Biochemist: A tyrosine sits on a strand of our target, a Streptomyces serine/threonine protein kinase or one domain of it, facing a 66-residue minibinder.

The target: MIFKGSCGAGYRQQDTFPLGDNQGVSGAGVLFLYYNGSNGTNYAILRRDSRFKVTDGMGVSLKDNAGNGVADGQRAYTQFAGPVYLKAPGRCVQVRGTVTGYWLTENSTYLDKEHDGGSGWVHCG

The starting binder: NLYFSKEFKAKLGERQKLIFDWADKNGIPHPKASANENDPVFQSMPPELRAKIKKIRAEMQELAAQ

This is the structural model for those sequences.
Amino acid sequence: MIFKGSCGAGYRQQDTFPLGDNQGVSGAGVLFLYYNGSNGTNYAILRRDSRFKVTDGMGVSLKDNAGNGVADGQRAYTQFAGPVYLKAPGRCVQVRGTVTGYWLTENSTYLDKEHDGGSGWVHCG
Amino acid sequence: NLYFSKEFKAKLGERQKLIFDWADKNGIPHPKASANENDPVFQSMPPELRAKIKKIRAEMQELAAQ
Repeated sequence: MIFKGSCGAGYRQQDTFPLGDNQGVSGAGVLFLYYNGSNGTNYAILRRDSRFKVTDGMGVSLKDNAGNGVADGQRAYTQFAGPVYLKAPGRCVQVRGTVTGYWLTENSTYLDKEHDGGSGWVHCG
Repeated sequence: NLYFSKEFKAKLGERQKLIFDWADKNGIPHPKASANENDPVFQSMPPELRAKIKKIRAEMQELAAQ
């Protein structure tokens, strides 16, 4: 699905990557990665799940396989991080994300955990 | 997937347009990151434009909190 208008003209492809903790719980946030094949530009944004309370920040990054990178993140972010943009025509990219907090559906104790995730190398063409 | 409302998407597009139009007007490459205090394109903007871009992000945060 294309995230039209909100990411700029020409972004066509959408990939999503849910963030998880190291216990196999997934979806505390979702990375959205878009690609404009006409100019080789990648766009990424991270959104928390509405049932996940962010307590210690969110971040999103893009890098290519030629040493270029871009990131956006702050401890004060609670809803989304990014967008970030990386022009990488003909190069692979990776997206990474992190969010720290706890699920609102478990309320006997709150225990912050870092959740992270990302892609492998994608869009290599 | 309903992670982003119609209103959120509209504000994201409005914000992106303001940032990219400034970059185009000044002959600078489009910014690599969300316009924040560490982005040179953002720091090159007039104070009124910087304030508007920050305000739209705050509005997006409110929409995303629903």

Structural biologist: That is target Tyr85. All structures and binding effects here are computed, not measured. Mutated residues are always the binder's, and the partners they touch are the target's.

Biochemist: What about glycine in place of Tyr3, tyrosine in place of Phe8, histidine in place of Gly13 and serine in place of Ala64?

Structural biologist: Tyr3 touches Val30, Phe32 and Arg47; Phe8, Ile45 and Phe80; Ala64, Arg47 and Gln79; Gly13, nothing steadily. Predicted binding is far weaker, with no reliable placement and no single mutation to blame.

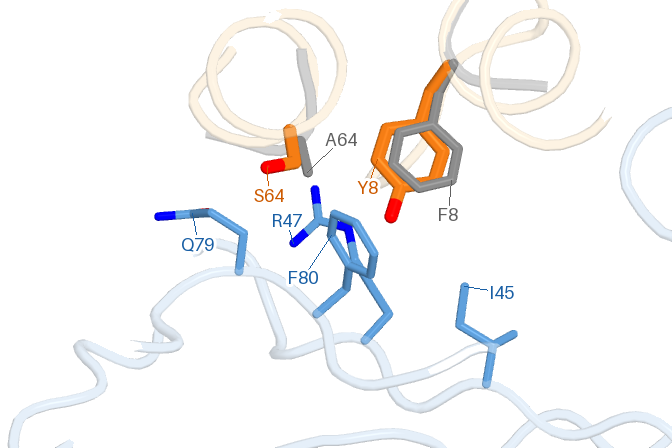
Tyr8 and Ser64 mutations by target Ile45, Arg47 and Phe80, with old side chains gray, new ones orange and target residues blue. Only one of the repeated predictions is pictured each time, with dashes for its possible hydrogen bonds; the text follows the consensus of the predictions, so the two can differ.

Biochemist: Isoleucine in place of Pro31?

Structural biologist: This strand proline grazes Tyr85. The mutation is predicted to improve binding and gives the new reference. Isoleucine only brushes Tyr85, Leu86 and Lys87, and nearby backbone hydrogen bonds disappear, so contacts don't explain the gain.

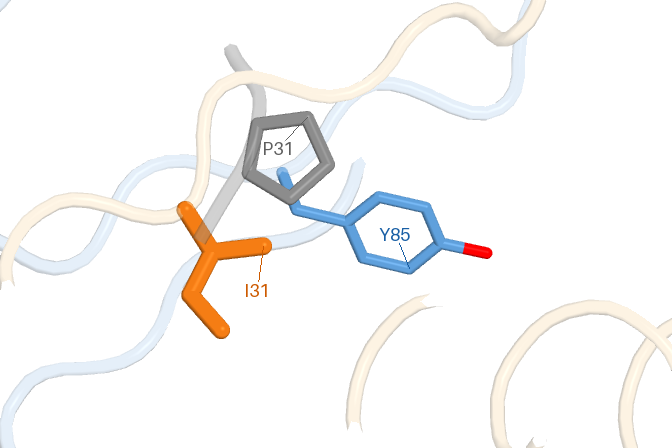
Isoleucine in place of Pro31, beside target Tyr85.

Biochemist: Glutamate in place of Phe20?

Structural biologist: From the first helix, Phe20 meets target Phe3 and Tyr85. Expected affinity drops sharply. No dependable pose emerges, perhaps because this reference needs that aromatic packing.

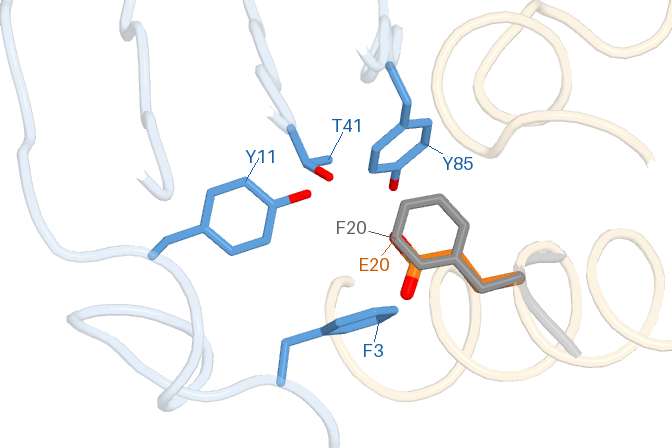
Glutamate in place of Phe20, near target Phe3 and Tyr85.

Biochemist: Tryptophan in place of both Lys17 and Ala33, asparagine in place of Lys32 and isoleucine in place of Arg57?

Structural biologist: Lys17 touches Ile2, Lys32 and Ala33 lie by Val70, and Arg57 salt-bridges Asp72. These are predicted to impair binding severely. Placement becomes uncertain; added bulk or lost charge could contribute.

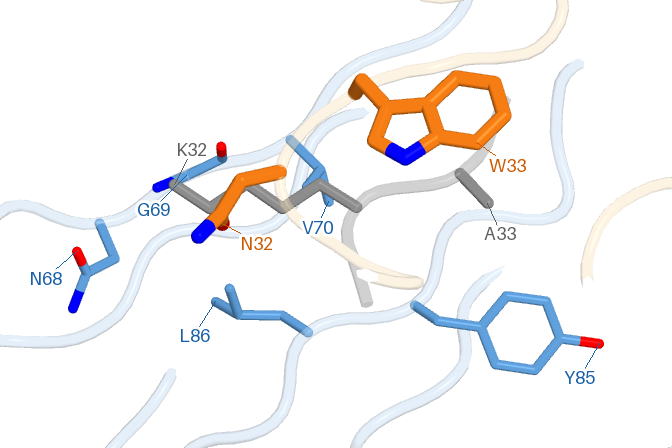
Asn32 and Trp33 mutations near target Val70 and Tyr85.

Biochemist: Tryptophan in place of Ile31 and tyrosine in place of Ser34?

Structural biologist: Ile31 skims Tyr85; loop residue Ser34 skims Asp72 and Pro83. Predicted binding is weaker. Both rings reach Tyr85, but the binder shifts, possibly to accommodate them.

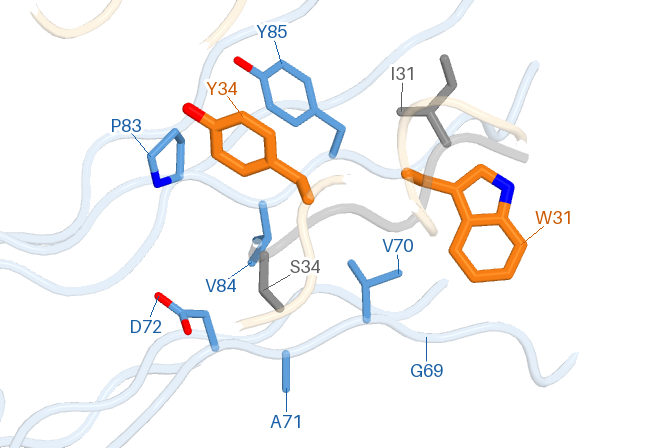
Trp31 and Tyr34 mutations by target Val70, Pro83 and Tyr85.

Biochemist: Methionine in place of Phe8 and leucine in place of Ile31?

Structural biologist: Phe8 rests against Ile45 and Phe80, Ile31 lightly against Tyr85. The pair is expected to reduce affinity greatly. The binder finds no settled position, possibly for want of the ring.

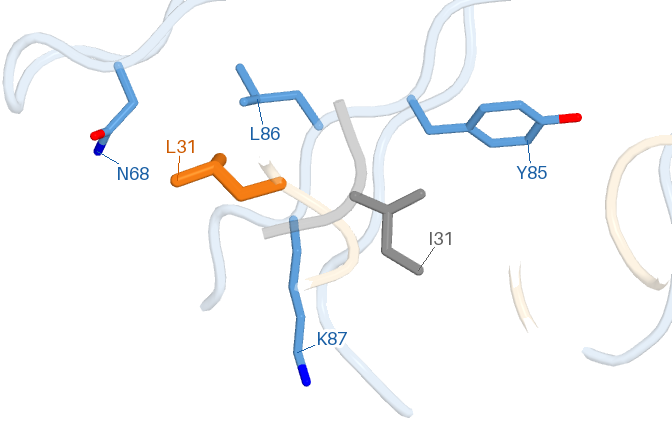
Leucine in place of Ile31, near target Tyr85.

Biochemist: Glycine in place of Tyr3, isoleucine in place of Phe8, lysine in place of Ile31 and leucine in place of Met60?

Structural biologist: Tyr3 covers Phe32, Phe8 and Met60 share Phe80, and Ile31 brushes Tyr85. Predicted binding is much weaker, without a trustworthy pose. Losing two aromatics plausibly hurts.

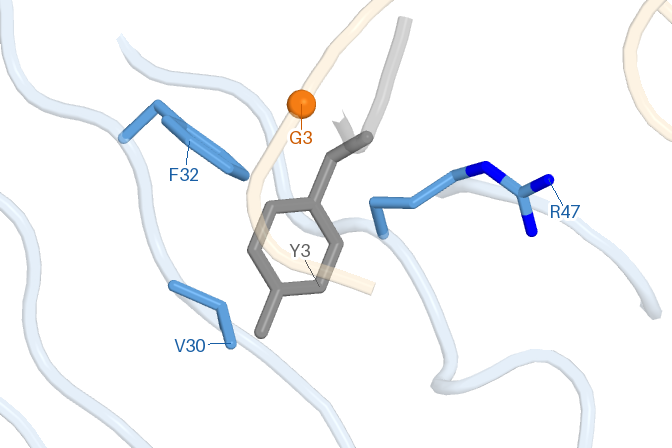
Glycine in place of Tyr3, by target Val30, Phe32 and Arg47.

Biochemist: Tyrosine in place of Gly13, asparagine in place of His30, proline in place of Ile31 and histidine in place of Arg57?

Structural biologist: Only Arg57 has firm partners: Asp72, Tyr77 and Phe80. This is predicted to impair binding greatly. Docking is unresolved; shorter, mostly neutral histidine may miss the salt bridge.

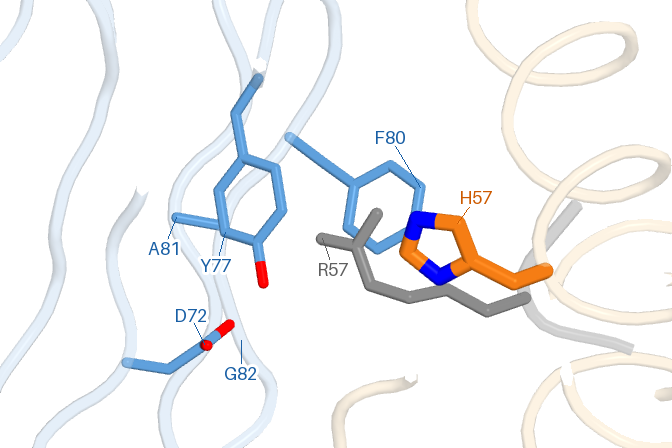
Histidine in place of Arg57, near target Asp72 and Phe80.

Biochemist: Phenylalanine in place of Leu12 and methionine in place of Lys32?

Structural biologist: Leu12 contacts Cys7, Tyr43 and Pro83; Lys32, Val70 and Leu86. Expected affinity hardly changes. Phe12 reaches Tyr85 and Met32 pairs with its backbone, perhaps offsetting binder Asn36's lost bond to Asp72.

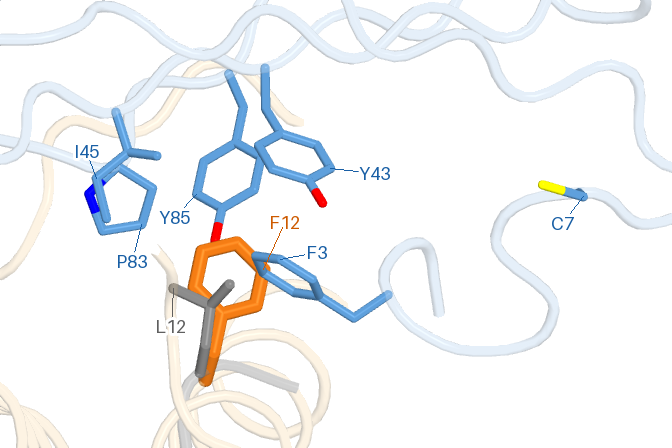
Phenylalanine in place of Leu12, by target Tyr43 and Pro83.

Biochemist: Glutamine in place of Lys9, leucine in place of Arg15, threonine in place of Pro29 and alanine in place of His30?

Structural biologist: Lys9 touches Cys7, Arg15 grazes Pro83, and the others lack steady partners. Predicted binding is far stronger, making this mutant the reference. In a shifted pose, Gln9 lies free, Leu15 meets Pro83, Ala30 meets Val70, and Thr29 pairs backbones with Lys87. Replacing proline supplies an amide hydrogen, which may extend strand pairing, though no mutation is isolated.

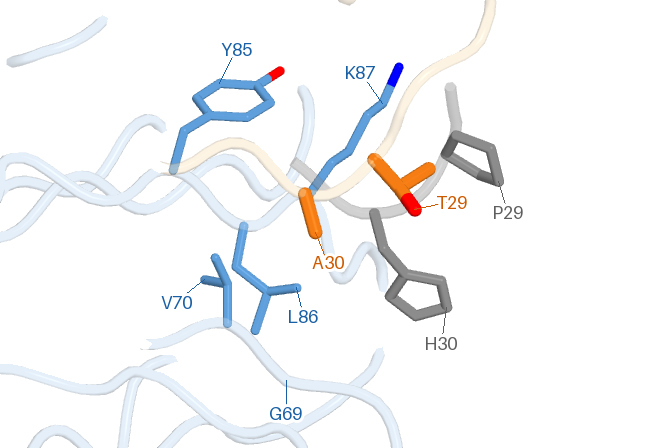
Ala30 and Thr29 mutations near target Val70 and Lys87.

Biochemist: And glutamate in place of Phe20 on this reference?

Structural biologist: Phe20 now touches Thr41 and Tyr85. Predicted binding is about the same. Glutamate lies against Tyr11 and Tyr85; the newer contacts may make the ring dispensable. The reference keeps phenylalanine.

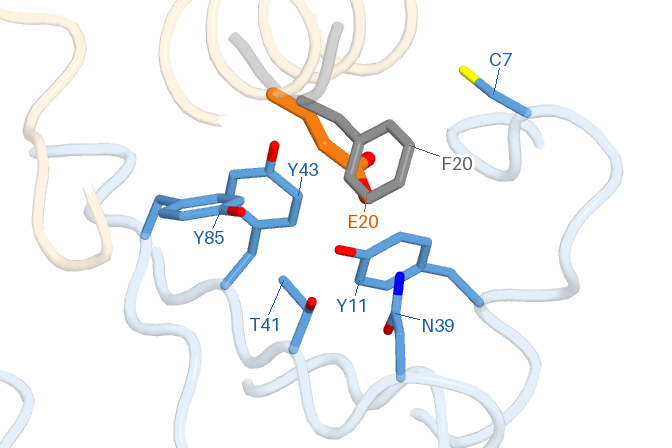
Glutamate in place of Phe20, near target Tyr11 and Tyr85.

Biochemist: Methionine in place of Gln16 and aspartate in place of Lys17?

Structural biologist: On the first helix, Gln16 contacts Cys7, Tyr11 and Tyr43; Lys17 has no steady partner. The pair is expected to enhance affinity and joins the reference. Met16 nestles among Tyr43, Pro83 and Tyr85, while Asp17 hydrogen-bonds to Cys7's backbone. Either hydrophobic packing or that polar anchor could help.

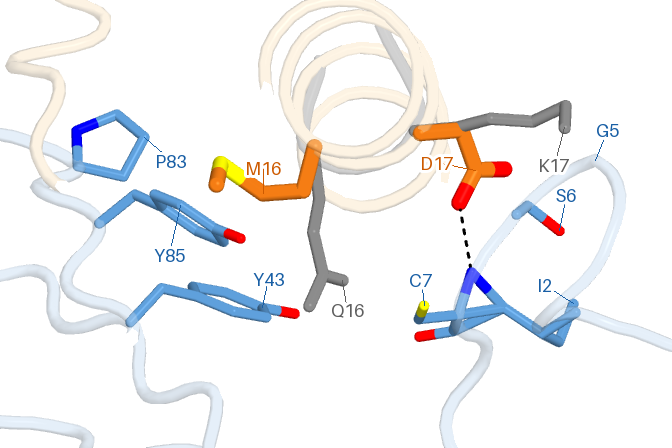
Met16 and Asp17 mutations by target Cys7, Tyr43 and Tyr85.

Biochemist: Histidine in place of Tyr3, glutamine in place of Leu12, aspartate in place of Ala23 and arginine in place of Gln61?

Structural biologist: Their partners include Phe32, Ile45, Tyr85 and Phe80, respectively. Expected affinity falls steeply. Gln12 and Asp23 hydrogen-bond to target tyrosines, but the binder shifts and its Thr29 leaves Lys87. Polar groups may suit this greasy surface poorly.

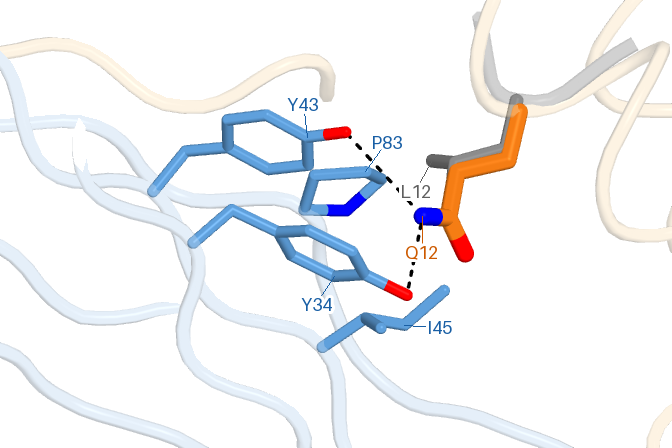
Glutamine in place of Leu12, by target Tyr34 and Tyr43.

Biochemist: Glutamate in place of Asp17?

Structural biologist: Asp17 touches Gly5 and bonds to Cys7. Predicted binding holds level. Glutamate leans on target Phe3 instead, suggesting that bond is optional.

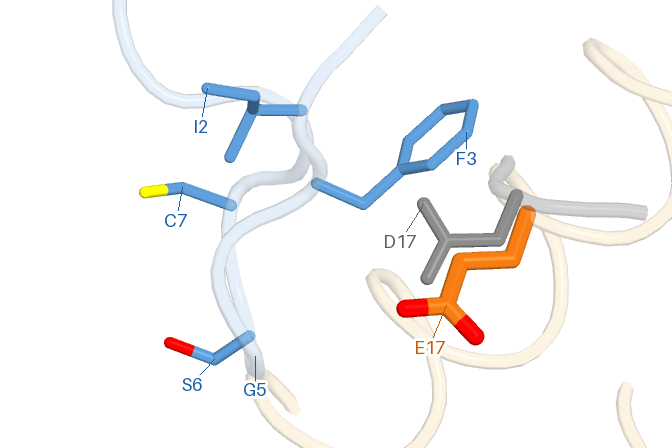
Glutamate in place of Asp17, near target Phe3 and Cys7.

Biochemist: Isoleucine in place of Phe8 and lysine in place of Ser34?

Structural biologist: Phe8 spans Ile45 and Phe80; Ser34 hydrogen-bonds to Asp72. The pair is predicted to impair binding. Neither replacement keeps a steady contact, so either loss could matter.

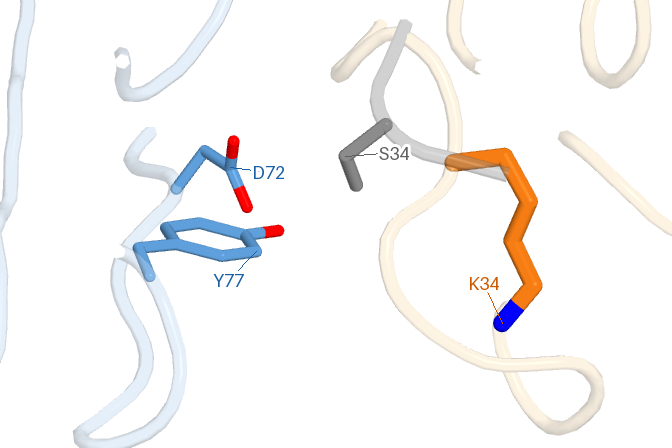
Lysine in place of Ser34, near target Asp72 and Tyr77.

Biochemist: Tyrosine in place of Phe4?

Structural biologist: This loop residue meets Phe32, Ile45 and Arg47. Expected affinity is essentially unchanged. Tyrosine retains Phe32 and Arg47, apparently enough.

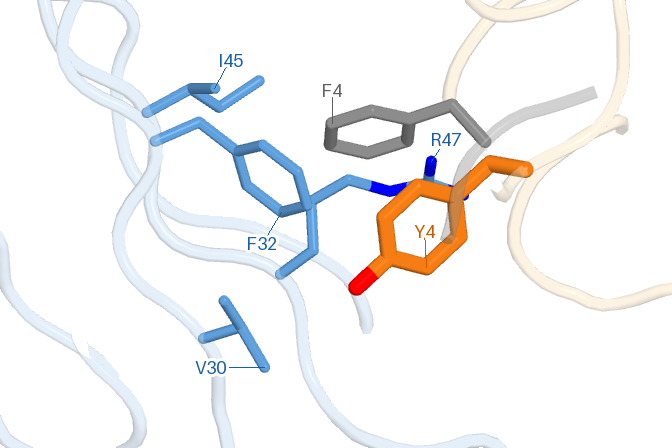
Tyrosine in place of Phe4, by target Phe32 and Arg47.

Biochemist: Leucine in place of Ile19 and tyrosine in place of Met60?

Structural biologist: Ile19 touches Tyr85; Met60, on the third helix, Phe80. Predicted binding is weaker. The pose moves, Leu19 loses contact and Tyr60 only grazes Gln79 and Phe80, suggesting poorer shape matching.

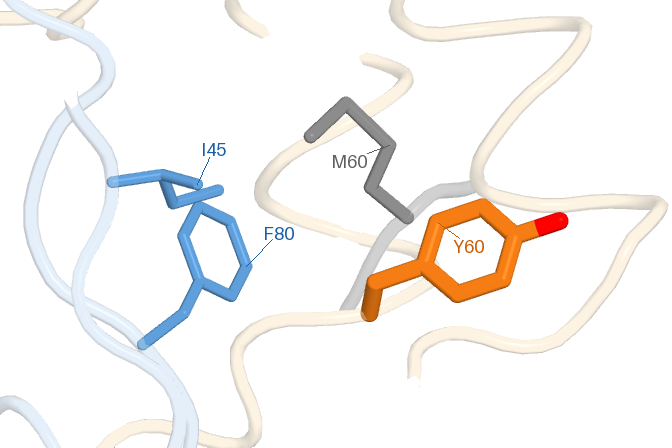
Tyrosine in place of Met60, near target Ile45 and Phe80.

Biochemist: Valine in place of Ile31?

Structural biologist: Ile31 now lies against Tyr85 and pairs with its backbone. Predicted binding barely moves. Valine preserves both interactions, probably because it too is beta-branched and suits strands.

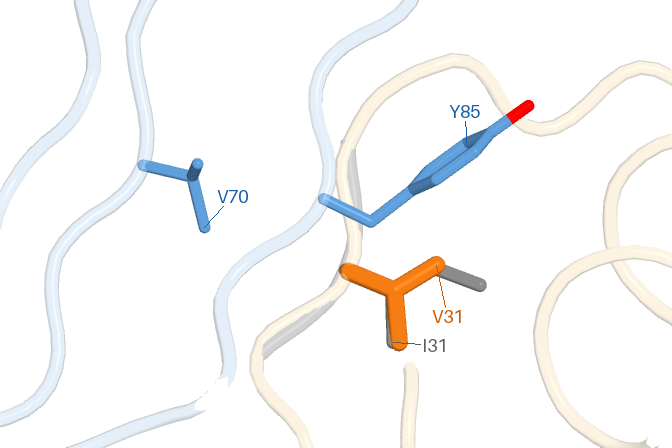
Valine in place of Ile31, by target Val70 and Tyr85.

Biochemist: Which design comes out best?

Structural biologist: The reference carrying Gln9, Leu15, Met16, Asp17, Thr29, Ala30 and Ile31, with predicted binding far stronger than the start: NLYFSKEFQAKLGELMDLIFDWADKNGITAIKASANENDPVFQSMPPELRAKIKKIRAEMQELAAQ

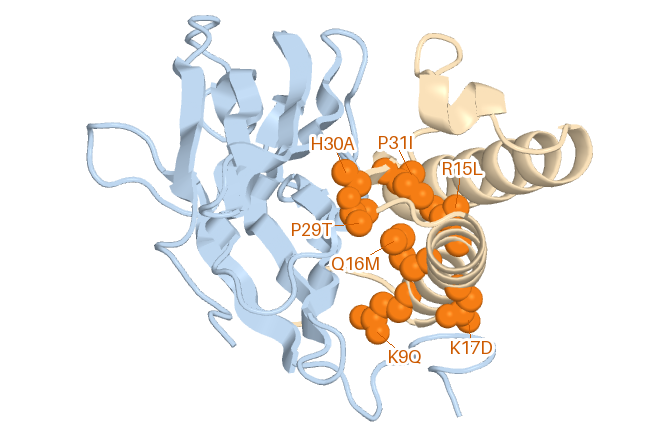
The final complex, target pale blue and binder pale orange, with mutated side chains as orange spheres.

Biochemist: What does this target want?

Structural biologist: The predictions favor aromatics at binder positions 3, 4 and 8, over target Phe32, Ile45 and Phe80, and hydrophobic residues at 12, 15, 16 and 19, along target Tyr43, Pro83 and Tyr85. They favor backbone pairing from binder positions 29 to 33, with isoleucine or valine at 31, plus Ser34 facing target Asp72, and Arg57 and Met60 against target Phe80. Binder position 17 accepts either acid, while 20 tolerates glutamate only in some settings. Mostly from combined mutations, they argue against stripping the amino-terminal aromatics, making position 12 polar, replacing Arg57 or crowding 31 and 34.